Edits to a minibinder against an Asp23/Gls24 family envelope stress response protein

The target is an Asp23/Gls24 family envelope stress response protein from the Terrabacteria group.

Target sequence: MGEEILLEGLGVAPSVLETIATLAAEGVEGVAAVSSRPVAGLVGKQSSRGVSVEVGDGGALSVAVHVTVLYGKPLRQVAEDVKAAIADAMRAQTGHEVGAVDVFIDGIVFPEQ

Starting binder sequence: MSKTTITLRVYQPDPDEDDEDDEEADDRILDLAEEMLEYVREDVPDDTVATADWDGDYDNIKREGGYRYAEIVVTWEEKEQ

This is the structural model for those sequences.
């Protein structure tokens, strides 16, 4: 059975890490979506998902995630829950600790009144 | 003492609808930023201080990769006793 070996620094496919973080963030109550990023993604030049993951000193991960949140949930609570969900998923699925999660809120979904 | 920090990133809406009327685009970004900040302020508990690094100045608007946007760092921190 052939598997990619995780190496300190960089060793796992970035799309795997991005998928883990995306699914974790999408599972948080109050998150409407992990943002598919703006116009650049539409033209393919700066195609980005709403997540980037880097590996830092000692193998700890640094994650940036862009989300759209639902109106009515405290933004602080949503942000804290996103950070925790990502950290937990990374530890559980990759064995790496997350050293930082930067949460970007790109929009708020307002309901009909 | 608990502290939470996020970044609000406010993009220009409909970036290709008009060909580069910079003043109107900047006004829309500032309007959206103020709307998001009002939402932040509505949900702040009495025992918490929310601060934002935003002064509503056009100089805060960035242009990178053909996009216009503003970034606002918001921090929540429990009040001193």
């Amino acid at each position: 059975m052939g598997e990619e070996i995780l190496l300190e620094g960089l060793g796992v496919a970035p799309s795997v890490l991005e998928t883990i973080a995306t699914l974790a963030a999408e599972g948080v109550e109050g998150v409407a979506a992990v943002s598919s990023r703006p116009v650049a993604g539409l033209v393919g030049k700066q195609s980005s998902r709403g997540v980037s993951v880097e590996v830092g000193d000692g193998g700890a991960l640094s994650v940036a995630v862009h989300v759209t949140v639902l109106y009515g949930k405290p933004l602080r609570q949503v942000a804290e829950d996103v950070k925790a969900a990502i950290a937990d998923a990374m530890r559980a699925q990759t064995g790496h600790e997350v050293g930082a999660v930067d949460v970007f809120i790109d929009g708020i979904v307002f309901p009909e009144q | 003492m608990s502290k939470t920090t996020i970044t609000l990133r406010v993009y220009q809406p409909d970036p290709d609808e008009d060909d580069e009327d910079d003043e109107e685009a900047d006004d829309r970004i500032l309007d959206l930023a103020e709307e998001m900040l009002e939402y932040v302020r509505e949900d702040v508990p009495d025992d918490t201080v929310a601060t934002a690094d935003w002064d509503g100045d056009y100089d805060n608007i960035k242009r990178e990769g053909g996009y216009r946007y503003a970034e606002i760092v918001v921090t929540w921190e429990e009040k001193e006793q």

All structures and outcomes here are computed predictions, not measurements.

Trial 1 applies V10A + D22S to the starting design. Neither Val10, in the binder's first strand, nor Asp22, in a loop, makes steady contact with the target. Predicted affinity increases, and this becomes the best design so far. Ala10 and Ser22 also stay clear of the target, so contacts do not explain the gain.

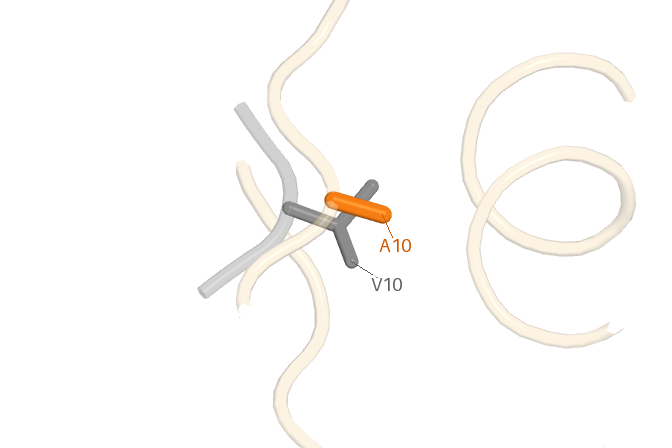
V10A, with no target residue close enough to draw; close-ups show old side chains in gray, new ones in orange and target residues in blue. Here and below, any dashes link polar atoms that lie close in one sampled model; only those that persist from model to model count as bonds in the text.

Trial 2 is T48Y, in the second strand, where Thr48 only grazes the target's Arg76. The modelled interaction gets stronger, and the edit is kept. Tyr48 packs against Arg76, although the binder's Thr4 loses its hydrogen bond to that residue. An aromatic ring probably offers the long, flat-ended arginine a better surface than threonine can.

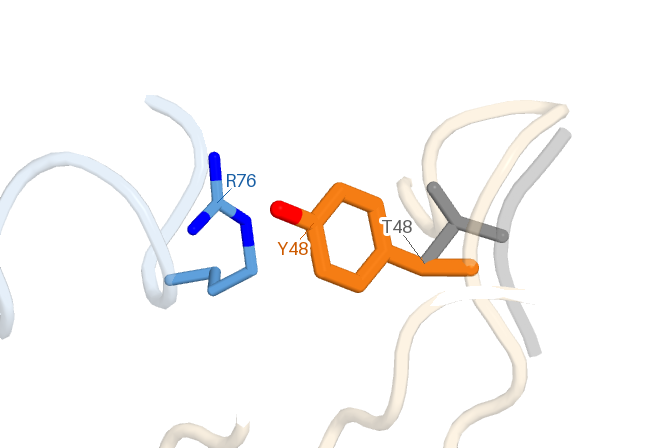
T48Y with the target's Arg76.

Trial 3 combines E20P + D43S. Glu20 lies in a loop without steady target contact, while Asp43, in the first helix, rests on the target's Pro74. Predicted affinity is essentially unchanged, and neither edit is kept. Pro20 gains no contact and Ser43 only brushes Pro74, suggesting that this packing contributes little.

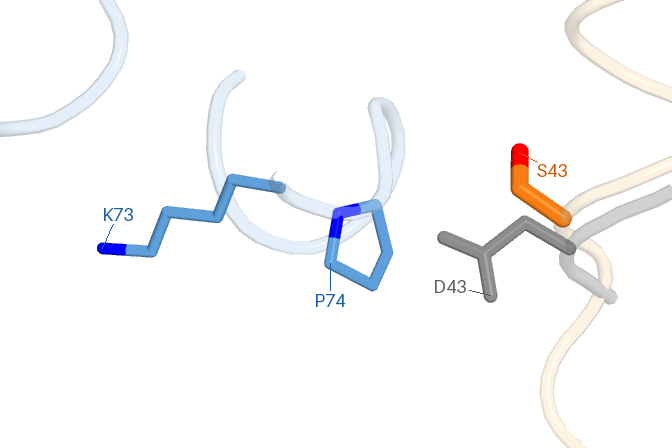
D43S with the target's Lys73 and Pro74.

Trial 4 tests Y11P + D43S + G65D. Tyr11, in the first strand, packs against the target's Arg37 and Asp106, Asp43 meets Pro74, and loop residue Gly65 skims the target's Ala40 and Gly41. Predicted affinity decreases, so the edits are dropped. Pro11 hardly reaches Asp106 and loses Arg37, Ser43 still meets Pro74, and Asp65 lightly touches the target's Pro38 and Ala40. Losing the ring is a plausible cause, and proline suits strands poorly, but Asp65 may also contribute.

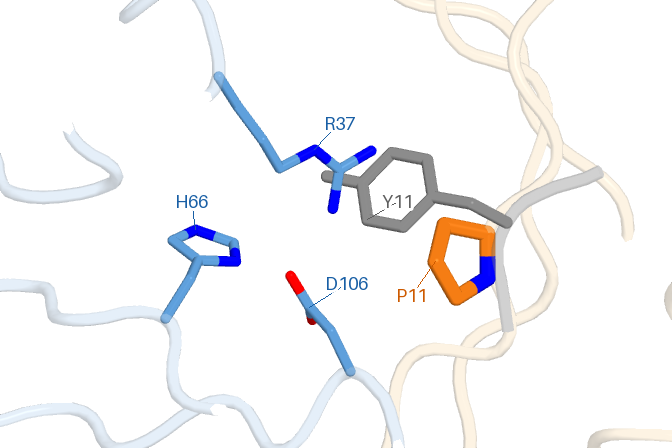
Y11P with the target's Arg37, His66 and Asp106.

Trial 5 makes D43S alone, shortening the side chain that lies against the target's Pro74. The modelled interaction holds steady, and Asp43 stays. Serine makes only slight contact with Pro74, so neither that packing nor the negative charge appears necessary in this design.

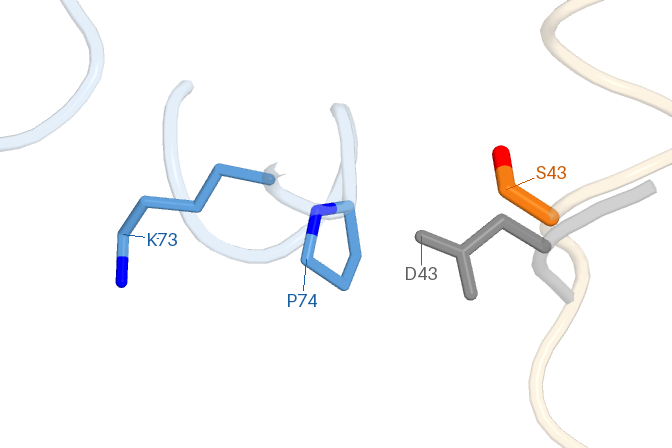
D43S beside the target's Lys73 and Pro74.

Trial 6 introduces Y11P + Y48W + E64H. On the target, Tyr11 contacts Arg37 and Asp106, Tyr48 contacts Arg76, and Glu64, in the third strand, contacts Ala40. The modelled interaction gets weaker, and the variant is set aside. Trp48 preserves the arginine packing, but Pro11 retains only a glancing contact with Asp106, and His64 leaves Ala40. Either loss could be responsible, though Y11P is shared with trial 4.

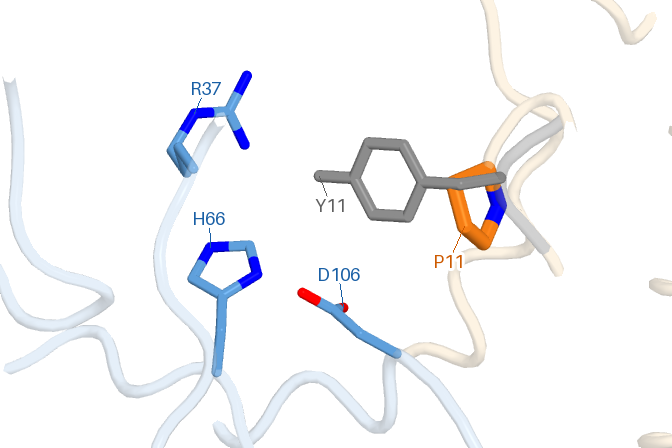
Y11P beside the target's Arg37, His66 and Asp106.

Trial 7, D31A + E42A, removes two acidic residues from the first helix, neither in steady contact with the target in the best design so far. Predicted affinity stays about level, and the pair is not adopted. The alanines make no contacts either, consistent with these charges being dispensable.

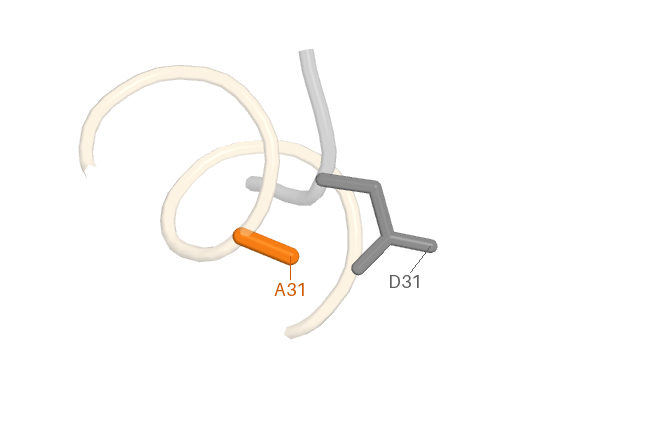
D31A, with no target residue near enough to draw.

Trial 8 is M1S, at the binder's N-terminus, where methionine has no lasting target contact. Predicted affinity increases, and Ser1 is carried forward. The serine has no such contact either, leaving the gain unexplained by the interface.

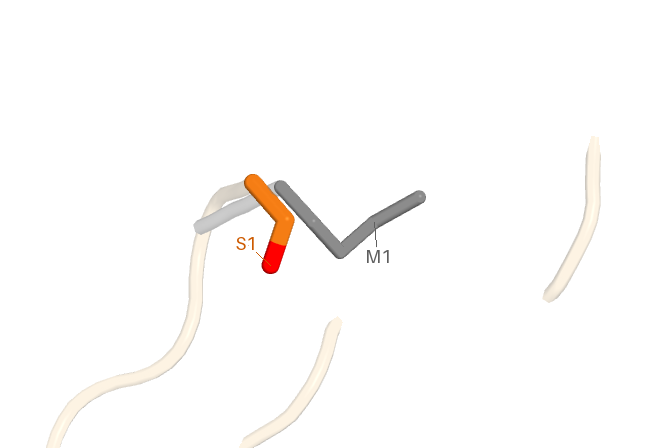
M1S, with no target residue in drawing range.

Trial 9 brings together Y39I + E42A + A50M. Tyr39, in the first helix, packs against the target's Tyr71, Leu75 and Ile108 and hydrogen-bonds to the Gly72 backbone; Glu42 and second-strand Ala50 have no steady target partners. The modelled interaction gets stronger, and all three edits enter the best design so far. Ile39 gives up the hydrogen bond and Leu75, keeps Tyr71 and Ile108, and adds Phe110. The binder's Val40 now packs on Leu75 and its Ile6 on Ile105, while Ala42 and Met50 make no steady contact. A compact hydrophobic residue may let the helix settle better on this nonpolar patch, though Y39I is not isolated.

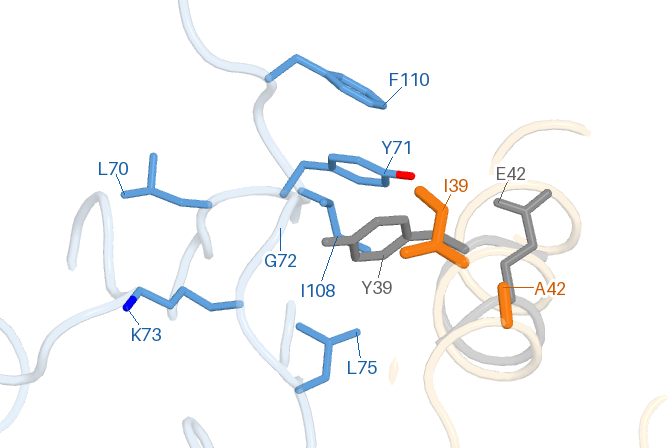
Y39I and E42A with target residues including Tyr71, Leu75, Ile108 and Phe110.

Trial 10 makes G56L in a binder loop that does not engage the target. Predicted affinity shows no clear change, so Gly56 remains. Leucine finds no partner, which probably explains why its added hydrophobic surface brings nothing.

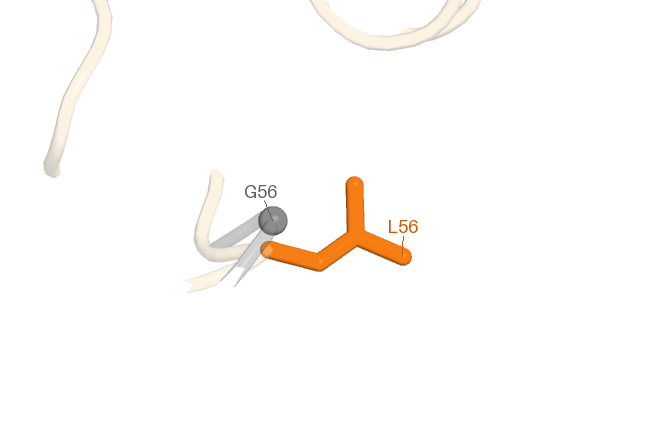
G56L, with no target residue close enough to show.

Trial 11 combines K3G + R9L + M36A. In the first strand, Lys3 grazes the target's Glu80, and Arg9 packs against His66 and Phe104 while pairing with the Ile105 backbone. Met36, in the first helix, covers the target's Ile105, Gly107 and Ile108. Predicted affinity decreases sharply, and the edits are discarded. Gly3 still grazes Glu80, and Leu9 keeps the backbone pairing but moves its packing to the target's Val43 and Asp106. Ala36 loses all steady contact. Tyr11 gains hydrogen bonds, but the binder's Val40 and Asp43 let go of Leu75. Stripping methionine from a hydrophobic patch is a likely cause, although R9L may share the blame.

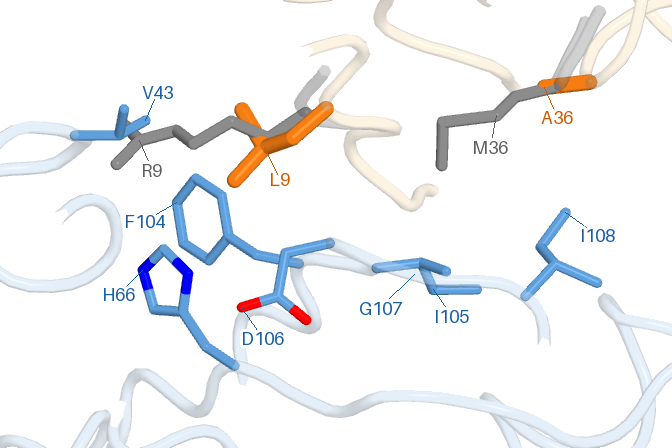
R9L and M36A with target residues including His66, Phe104, Ile105 and Ile108.

Trial 12 tests T7K + V40W + W76D. Thr7 pairs with the backbone of the target's Val103 and Ile105 and packs against Phe104. Val40 touches the target's Leu75, and Trp76, in the binder's fourth strand, lies on Leu75 and Arg76. The modelled interaction gets much weaker, and none is retained. Lys7 keeps threonine's contacts, while Trp40 spreads over the target's Leu75, Arg76, Ala79 and Ile105. The binder's Asp76 forms a salt bridge with the target's Arg76 but loses Leu75 and sits near the like-charged Glu80. The binder's Thr4 also leaves Arg76. Crowding by Trp40, lost aromatic packing and charge repulsion could each outweigh the new contacts.

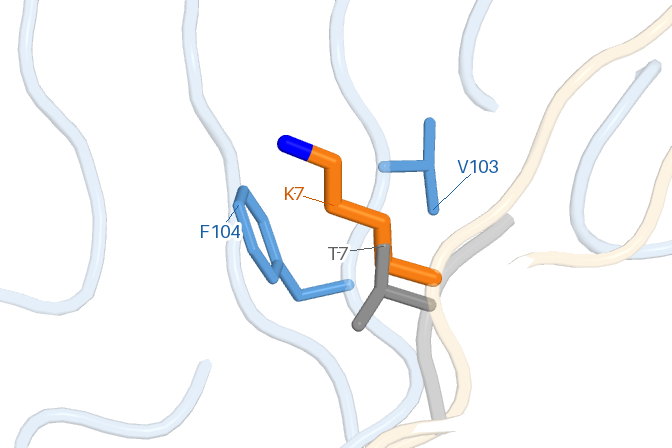
T7K with the target's Val103 and Phe104.

Trial 13 applies Y11P + I39Y. Tyr11 rests on the target's Arg37 and Asp106, and Ile39 on Tyr71, Ile108 and Phe110. Predicted affinity decreases, and both edits are dropped. Pro11 again loses most of the ring's packing. Tyr39 recovers its hydrogen bond to Gly72 but lacks Phe110, and the binder's Ile6, Arg9 and Val40 each lose a packing contact. This fits a preference for isoleucine, but Y11P alone might account for the result.

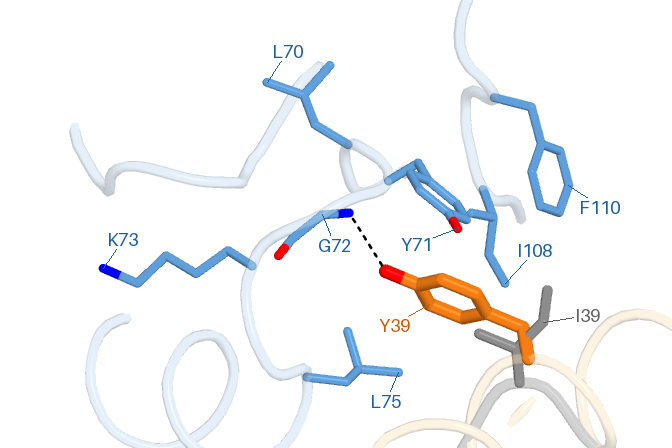
I39Y with target residues including Tyr71, Gly72, Ile108 and Phe110.

Trial 14 is D16A + Y48F + W76Y. Loop residue Asp16 has no steady target contact, Tyr48 packs on the target's Arg76, and Trp76 on both Leu75 and Arg76. The modelled interaction is much the same, and the best design so far stands. Ala16 stays clear of the target, and both new rings pack against Arg76, although the binder's Tyr76 and Val40 miss Leu75. An aromatic face seems to matter more here than the particular ring.

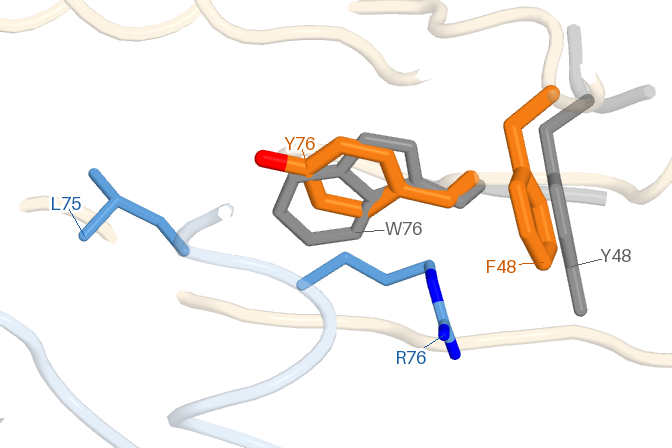
Y48F and W76Y with the target's Leu75 and Arg76.

Trial 15 pairs Y11P + D43S. Tyr11 contacts the target's Arg37 and Asp106, and Asp43 now hydrogen-bonds to the Leu75 backbone. Predicted affinity decreases, so neither is kept. Pro11 scarcely meets Asp106, Ser43 has no steady contact, and the binder's Arg9 and Tyr67 lose Phe104 and Pro38, respectively. Since D43S was neutral earlier, proline is the likelier cause, though Asp43 now has a hydrogen bond to lose.

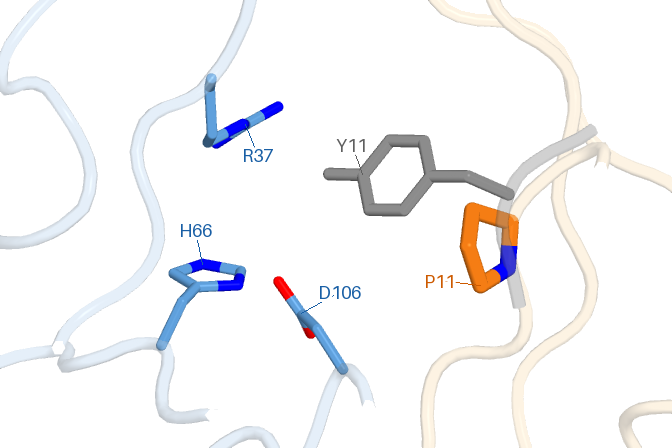
Y11P near the target's Arg37, His66 and Asp106.

Trial 16 makes M36I + I39R in the first helix. Met36 covers the target's Ile105, Gly107 and Ile108, and Ile39 meets Tyr71, Ile108 and Phe110. The modelled interaction gets far weaker, and the edits are rejected. Ile36 reaches only Ile108, while Arg39 packs against and hydrogen-bonds to Tyr71 but loses its other partners. The binder shifts, breaking hydrogen bonds from its Thr4 and Thr5 to the target's Arg76 and Lys83. Shorter reach at position 36 and a charge at 39 probably both suit this hydrophobic surface poorly.

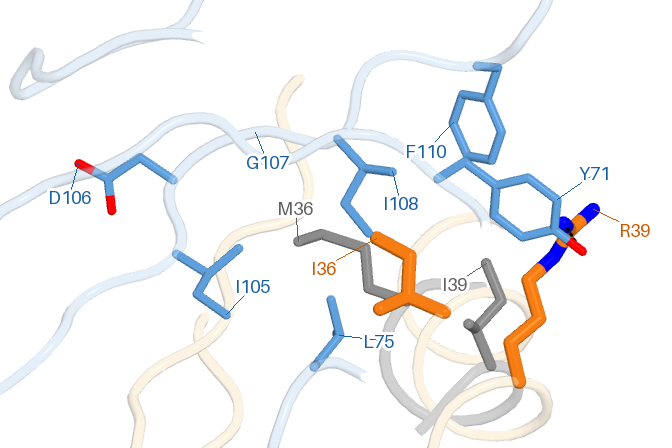
M36I and I39R with target residues including Tyr71, Ile105, Ile108 and Phe110.

The best design overall comes from trial 9 and carries M1S + V10A + D22S + Y39I + E42A + T48Y + A50M. Its predicted affinity is far higher than that of the starting design, and its interface is modelled with confidence.

Final binder sequence: SSKTTITLRAYQPDPDEDDEDSEEADDRILDLAEEMLEIVRADVPDDYVMTADWDGDYDNIKREGGYRYAEIVVTWEEKEQ

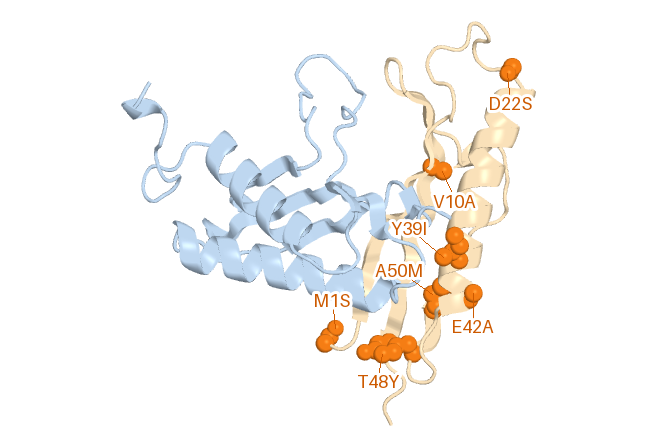
The final complex, with the target in pale blue, the binder in pale orange and side chains that differ from the start as orange spheres.

The predictions favor a binder whose first strand pairs, through Thr7 and Arg9, with the backbone of the target's Val103 and Ile105, while Ile6 and Leu8 pack on Ile105 and Thr4 hydrogen-bonds to Arg76 and Glu80. They favor a long hydrophobic residue at binder position 36 and compact ones at 39 and 40, together covering the target's Tyr71, Leu75, Ile105, Ile108 and Phe110. Aromatic rings suit binder positions 48 and 76, against the target's Arg76, and position 11, against Arg37 and Asp106. The changes to avoid, all seen only in combinations, are proline at binder position 11, shorter side chains at 36, arginine at 39, and possibly leucine at 9, tryptophan at 40 and aspartate at 76.